# Mutating a minibinder against a DUF6950 domain-containing protein

The starting design was a 94-residue minibinder that laid its β-strands and a loop against a DUF6950 domain-containing protein.

Target sequence: MTPLYAEVNRWLATDHRWGVADCITLPADWVLRMTGADPAEDIRLTYGSAGEAQLAWRFFTDPLGCVAPRMDRCGLRVTTGPVAGDVGLLLISDGGPPMPHGALCLGGKWAVKTQASGVLAVDRPKIIAAWEVGYCAD

Starting binder: MKLTTPDKTMFLEKESENIVVIFIRFEEDSLVLFASVKDDKIIELQIAYSENDEPFKEVTIKSPEKIKKILDNIEELVLSSKSGKELLEKIINI

The predicted pose of the binder on its target:
């Protein structure tokens, strides 16, 4: 099993918990695992709901303002051609309004951790932004 | 609380004693209202507005009087509006 699919299996085995294991922190866990730098270092455990994440960090109305400076501090470059192992911010609709979600690029699809639907494999989503992680399968 | 008609839906979730979220969807656009409460008073309402798969635009309301009017009347405001844009205009002008 590749490190990338091991990460997806880890997301599948993990219960969703805001501030601990959610669409913000799980992609950050992958970045930390691959690079040694944690883009969510100051965000983890500071919120316990979507509402708190918005009120504390404005994640849903200004996801780039929240995420981009943190990715930059971790040395991750922006990419317009994300590849397997890269991370991104996607706009995902799950029956309600479309909402920003952190995500992991699988090469052809994106893995997204959601509260209600578990881990989704999303094809051709609307991408707000993406960052190079430097993952090499071999 | 839940409201469903052929052309719109509203779903209210009380996330905690201090946080209420209201999801409102029309055919072409949507609002999400994030209300924070302190000492039994609503102190801020952040409104995320989005057209058809576009990123949210934010409107923030901090007037306790306006916030109370909005939340006390949200069901009627949703029912009387044909779009999220119309609803947002009613909210801003309340």
């Amino acid at each position: 099993m590749t490190p990338l699919y091991a990460e997806v299996n880890r997301w599948l085995a993990t219960d969703h918990r805001w501030g601990v294991a959610d669409c913000i922190t799980l992609p950050a866990d992958w970045v930390l695992r691959m690079t040694g730098a944690d883009p969510a270092e100051d965000i983890r455990l500071t919120y316990g709901s979507a509402g708190e994440a918005q009120l504390a960090w404005r994640f849903f109305t200004d996801p780039l303002g929240c995420v981009a400076p943190r990715m930059d501090r971790c040395g991750l470059r922006v990419t317009t051609g994300p590849v397997a192992g890269d991370v991104g911010l996607l706009l995902i609709s799950d029956g309600g309004p479309p909402m920003p979600h952190g995500a992991l690029c699988l090469g052809g699809k994106w893995a997204v951790k959601t509260q209600a639907s578990g881990v989704l494999a999303v094809d051709r989503p609307k991408i707000i932004a993406a960052w190079e992680v430097g993952y090499c399968a071999d | 609380m839940k409201l469903t008609t052929p052309d719109k839906t509203m779903f209210l979730e009380k996330e905690s004693e201090n946080i209420v979220v209201i999801f409102i969807r029309f055919e072409e656009d949507s609002l999400v209202l994030f209300a924070s409460v302190k000492d039994d008073k609503i102190i801020e309402l952040q409104i995320a507005y989005s057209e058809n798969d576009e990123p949210f635009k934010e409107v923030t309301i901090k007037s306790p009087e306006k916030i109370k009017k909005i939340l006390d009347n949200i069901e009627e405001l949703v029912l009387s509006s044909k779009s999220g844009k119309e609803l947002l205009e009613k909210i801003i002008n309340i």

The binder's Glu15, Ile19, Phe34, Ser36 and Gln46 gathered around target Ser49 and the helix that follows it. Binder Phe23, Arg25, Ser30 and Val32 faced the target loop around Pro97, while binder Phe56 and Glu58 met the surface near target Thr61.

All structures and shifts in binding described here came from computation, not experiment. Each mutant was built on and compared with the best design so far, called the template.

## R25N + S30M + Q46I + E58S

In the binder, Arg25 hydrogen-bonded to target Ser93 and Gly96, Ser30 touched target Pro97, Gln46 hydrogen-bonded to target Gln54, and Glu58 formed a salt bridge with target Arg58. Changing them to Asn, Met, Ile and Ser was predicted to diminish binding. No reliable pose emerged, though losing the polar pairings of Gln46 and Glu58 may have contributed.

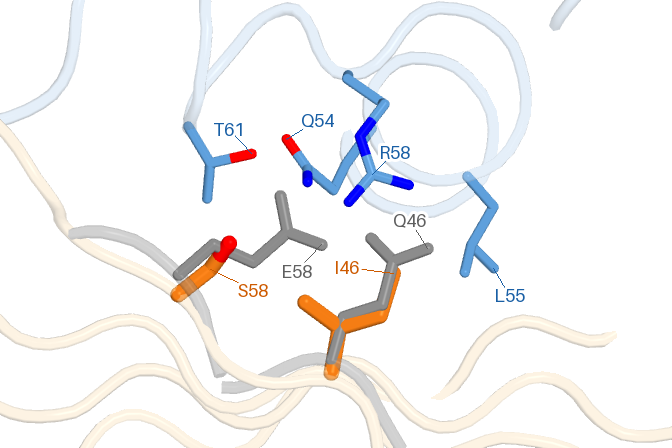
E58S and Q46I overlaid on the template's pose, with old side chains gray, new ones orange, and target Gln54, Leu55, Arg58 and Thr61 blue. The close-ups each come from a single predicted structure, whose polar contacts are dashed; only those that persist from model to model count as bonds in the text.

## E15T

Threonine replaced binder Glu15, which hydrogen-bonded to target Ser49 and the backbone of target Gly51. The mutant came out behind in the prediction and could not be placed with confidence. Carboxylates suit the exposed backbone NH groups at the start of a helix, and threonine probably lacked the reach and charge for that role.

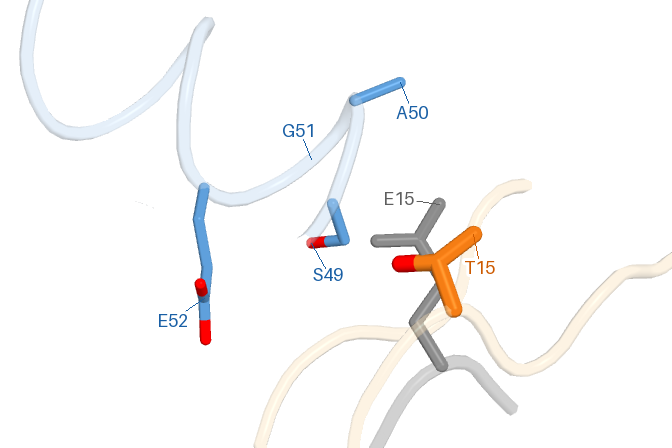
E15T beside target Ser49, Ala50, Gly51 and Glu52.

## R25S

Binder Arg25, which reached target Ser93 and Gly96, was shortened to serine. Predicted binding was essentially unchanged, and the template was retained. Ser25 only grazed target Pro97, and binder Phe56 lost its contact with target Phe60. Arginine's hydrogen bonds apparently added little, perhaps because they barely repaid the cost of immobilizing a flexible side chain.

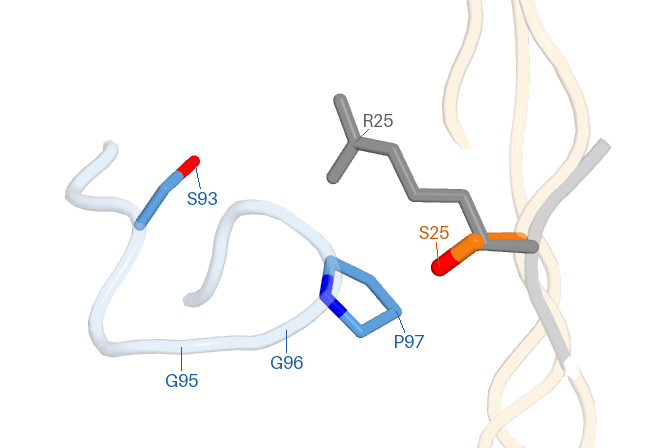
R25S beside target Ser93, Gly95, Gly96 and Pro97.

## E15H + I19R + F23V + S36L

Histidine replaced binder Glu15 at target Ser49, and arginine replaced Ile19, which lay on target Gly51, Glu52 and Leu55. Binder Phe23, on target Pro97, became valine, and Ser36, on target Leu55, became leucine. The prediction put this mutant behind, with its placement uncertain. Arginine and leucine may have crowded the target helix just as the glutamate's hydrogen bonds were removed.

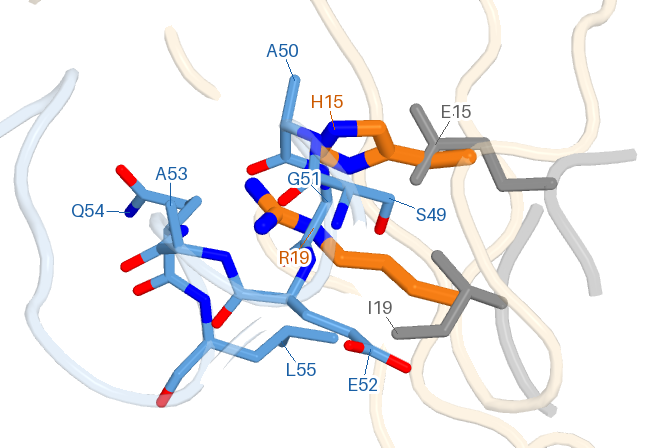
E15H and I19R overlaid on the template's pose, along target Ser49 to Leu55.

## R25Q + F34Q + E54D + P55R

Glutamine replaced both binder Arg25, at target Gly96, and Phe34, which rested against target Gly51, Gln54 and Phe60. In the binder loop, Glu54, paired with target Lys126, became aspartate, and Pro55, brushing target Leu91, became arginine. Together these were predicted to diminish binding. No dependable pose showed why, but the missing aromatic ring was one plausible cause.

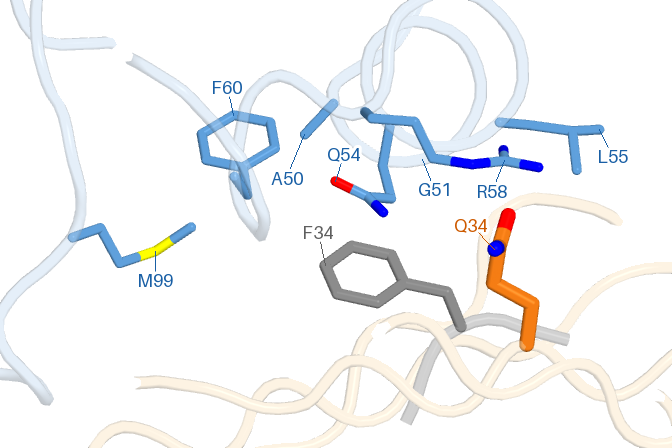
F34Q among target Gly51, Gln54, Leu55 and Phe60.

## V32I + Q46N + D53G + E54R

Binder Val32, on target Pro97, grew to isoleucine, while Gln46, bonded to target Gln54, shrank to asparagine. Binder Asp53 and Glu54, which respectively skimmed and paired with target Lys126, became glycine and arginine. This combination fell behind in the prediction, and its contacts were unresolved. Asparagine may have been too short, and arginine may have repelled the lysine.

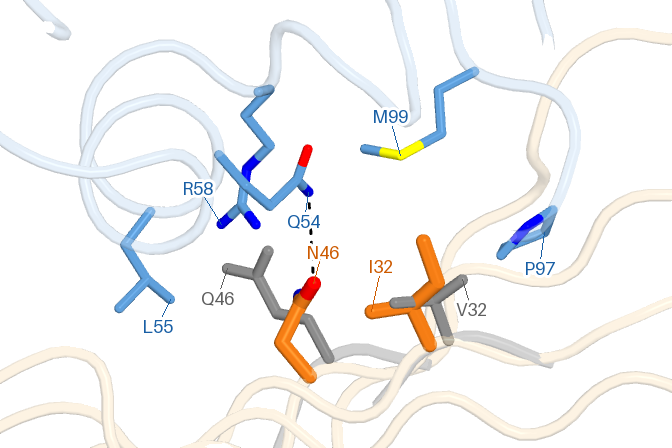
Q46N and V32I with target Gln54, Leu55, Pro97 and Met99.

## F34E

Binder Phe34 alone was mutated, putting glutamate where the ring met target Gly51, Gln54 and Phe60. Binding was predicted to diminish, and no trustworthy pose was found. Glycine leaves a flat patch on a helix that a ring can cover, whereas a carboxylate there would probably shed water without gaining a partner.

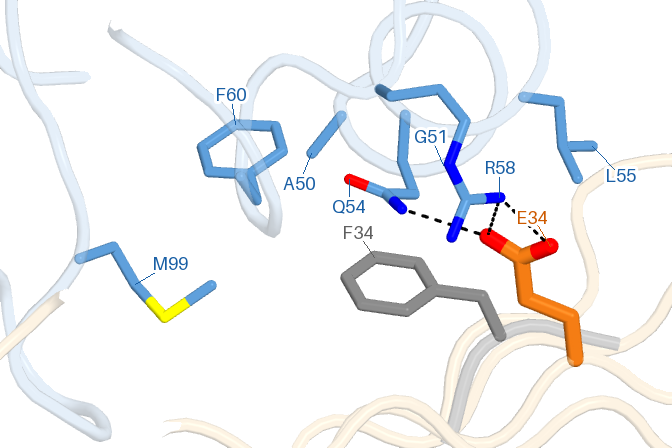
F34E among target Gly51, Gln54, Arg58 and Phe60.

## F56P

Proline replaced binder Phe56, a loop residue touching target Phe60, Thr61, Pro98, Met99 and Pro100. The mutation was predicted to boost binding greatly, and this mutant became the template.

Pro56 sat against target Pro63 and Pro100. Binder Arg25, Ala48 and Asp53 gained packing on target Pro97, Thr61 and Lys126, respectively, although binder Glu54 lost its salt bridge and Gln46 its contact with target Leu55. Proline restricts the backbone, so it may have steadied the loop while its smaller ring let neighboring residues settle closer.

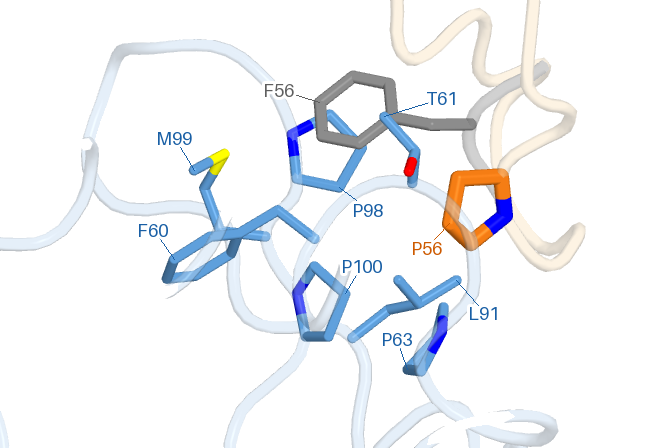
F56P with target Phe60, Thr61, Pro63, Met99 and Pro100.

## I19L + R25Q + S30A + P55E

Binder Ile19, on the target helix, became leucine, and Arg25 and Ser30, both at target Pro97, became glutamine and alanine. Binder Pro55, now against target Ile128, became glutamate. The mutant came out far behind in the prediction, without a credible pose. A charge beside a nonpolar residue or an altered fit on the helix could have been responsible.

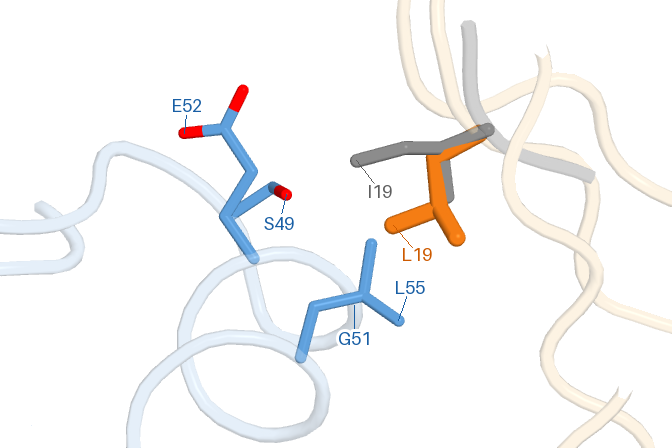
I19L beside target Ser49, Gly51, Glu52 and Leu55.

## I19L + F23I + S30F + E58L

Leucine replaced binder Ile19 on the target helix and Glu58 at target Arg58 and Thr61. Binder Phe23 and Ser30, both touching target Pro97, became isoleucine and phenylalanine. Predicted binding diminished sharply, and the arrangement was uncertain. Leucine could not keep the salt bridge, and Phe30 may have been too bulky. I19L, shared with the previous mutant, was also suspect but had not been isolated.

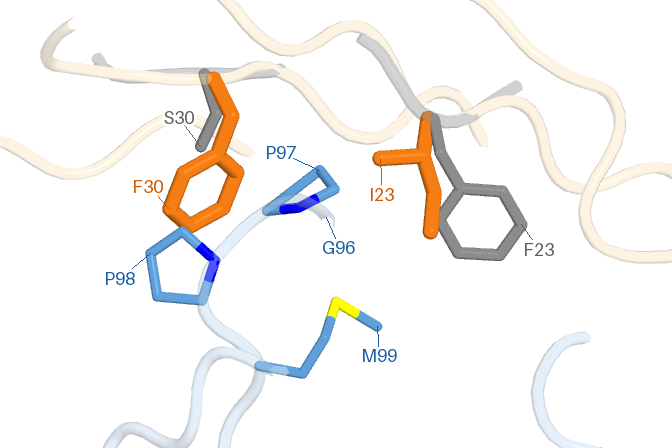
S30F and F23I overlaid on the template's pose, near target Gly96 to Met99.

## E15P

Binder Glu15, still hydrogen-bonded to target Ser49 and Gly51, was changed to proline. The prediction placed this mutant far behind. Pro15 hardly reached target Ser49, and a new salt bridge between binder Asp53 and target Lys126 did not compensate. The lost hydrogen bonds were the likely cause, and proline may also have distorted the strand.

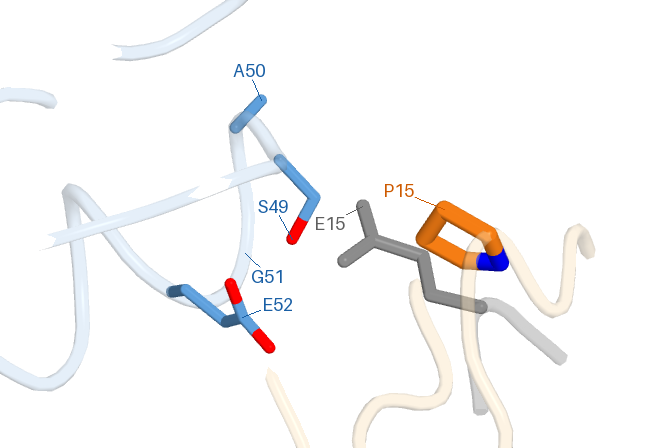
E15P beside target Ser49, Ala50, Gly51 and Glu52.

## P55I

Isoleucine took the place of binder Pro55, which leaned on target Ile128. This was predicted to diminish binding. Ile55 kept that contact and binder Pro56 gained one with target Leu91, so the contacts did not explain the result.

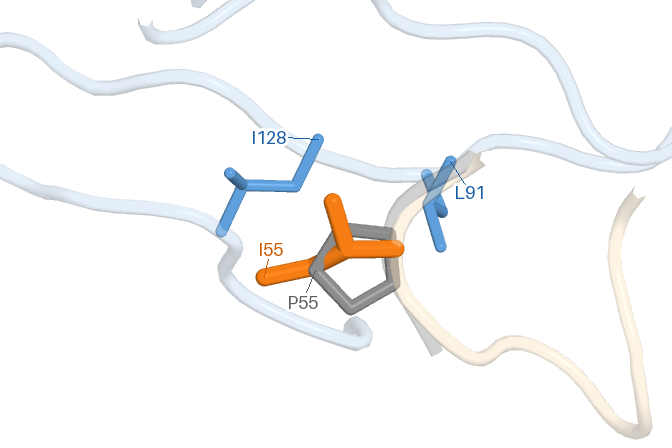
P55I with target Leu91 and Ile128.

## S36A + A48L + P55I + N73K

Binder Ser36, on target Leu55, became alanine; Ala48, on target Thr61, became leucine; and Pro55, on target Ile128, became isoleucine. Asn73, in a binder helix with no lasting target contact, became lysine. The mutant came out ahead in the prediction and became the template.

Leu48 reached target Gln54, Thr61 and Met99, and Ile55 spread across target Thr61, Pro63 and Ile128. Ala36 stayed on target Leu55, and Lys73 remained unengaged. Binder Glu15 gained packing on target Ser49 and Ala50, and Ser16 a hydrogen bond to target Glu52, while binder Phe23 and Arg25 let go of target Pro97. Fuller nonpolar packing probably helped, but no single mutation could be credited. Since P55I alone had fallen behind, its companions either outweighed it or changed its fit.

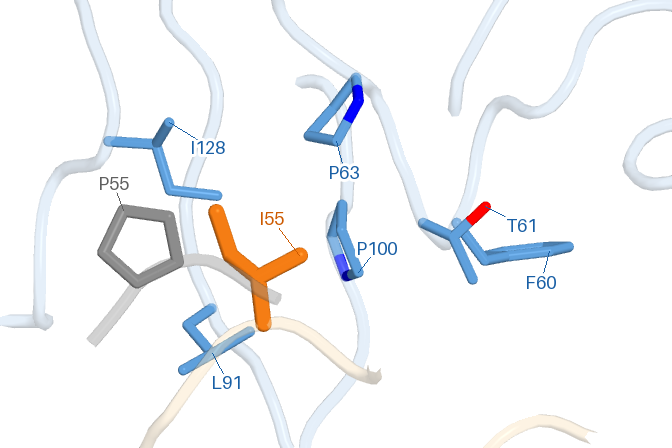
P55I with target Thr61, Pro63, Leu91 and Ile128.

## E15L + I19V + L48Q + I55L

Binder Glu15 and Ile19, both contacting target Gly51, became leucine and valine. Binder Leu48 and Ile55, both touching target Thr61, became glutamine and leucine. These mutations were predicted to diminish binding greatly and left no convincing pose. Removing the glutamate fitted the earlier losses at that position, and the other changes may have loosened the nonpolar packing.

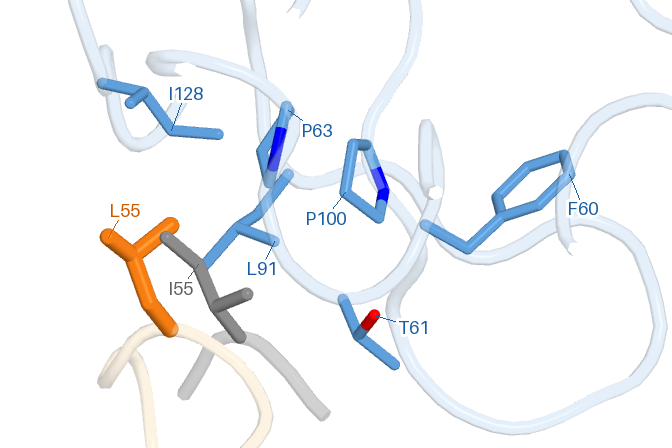
I55L with target Thr61, Pro63, Leu91 and Ile128.

## I19Y + P56L + K57V + E58W

Tyrosine replaced binder Ile19 on the target helix, and leucine replaced Pro56, now on target Met99. Binder Lys57, just brushing target Thr61, became valine, and Glu58, bonded to target Arg58 and Thr61, became tryptophan. In the prediction the mutant trailed far behind and had no well-defined placement. Added bulk, a looser loop and the lost salt bridge were all possible reasons.

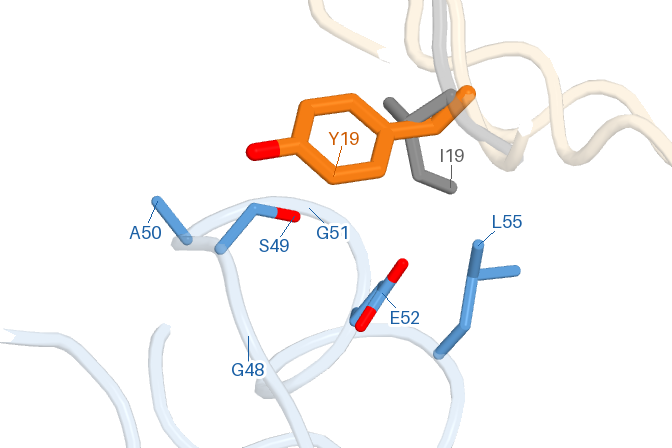
I19Y overlaid on the template's pose, near target Ser49, Gly51, Glu52 and Leu55.

## E15R

Arginine reversed the charge of binder Glu15, which contacted target Ser49, Ala50 and Gly51. Binding was predicted to diminish steeply. Arg15 found no stable partner, binder Ser16 and Asn18 lost their hydrogen bonds to target Glu52, and Ile19 came off target Leu55. Despite the nearby acidic residue, the start of this target helix appeared to need a hydrogen-bond acceptor, which arginine's side chain could not supply.

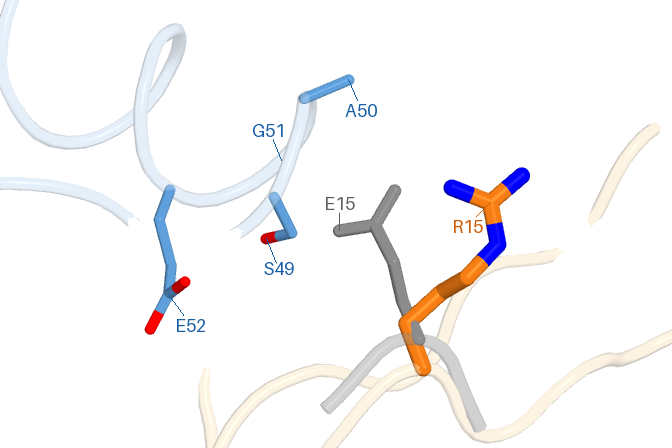
E15R beside target Ser49, Ala50, Gly51 and Glu52.

## The final design and what the target favored

The best design carried S36A + A48L + P55I + F56P + N73K. It came out far ahead of the start in the prediction, with a confidently modelled interface.

Final binder: MKLTTPDKTMFLEKESENIVVIFIRFEEDSLVLFAAVKDDKIIELQILYSENDEIPKEVTIKSPEKIKKILDKIEELVLSSKSGKELLEKIINI

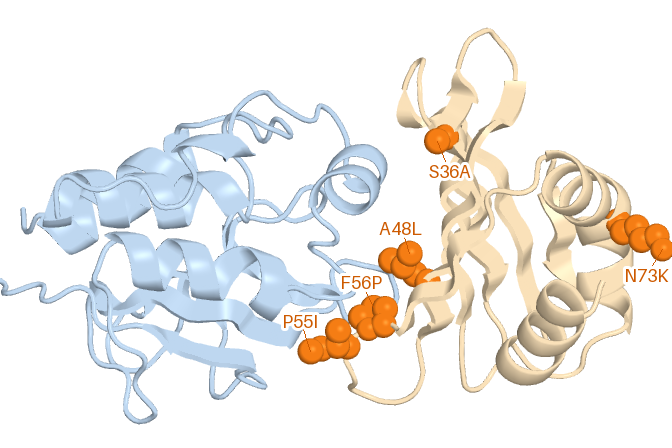
The final complex, with the target pale blue, the binder pale orange and side chains that differ from the start as orange spheres.

At target Ser49 and the adjoining helix, the predictions favored a glutamate at binder position 15 to accept hydrogen bonds and a nonpolar ring at position 34. Single mutations supported both choices. Around them, binder Ile19 and Ala36 covered target Leu55, while the polar Ser16, Asn18 and Gln46 bonded to target Glu52 or Gln54.

Near target Thr61 and Met99, the clearest preference was for proline over phenylalanine at binder position 56. The aliphatic Leu48 and Ile55 of the binder were favored only as part of a combination, and support for an acidic Glu58 opposite target Arg58 also rested on combined mutations. Binder Arg25 appeared dispensable.

The predictions argued against threonine, proline or arginine at binder position 15, a negative charge at 34, and P55I on its own. More tentatively, they discouraged replacing binder Ile19 or giving up the polar contacts of Gln46 and Glu58.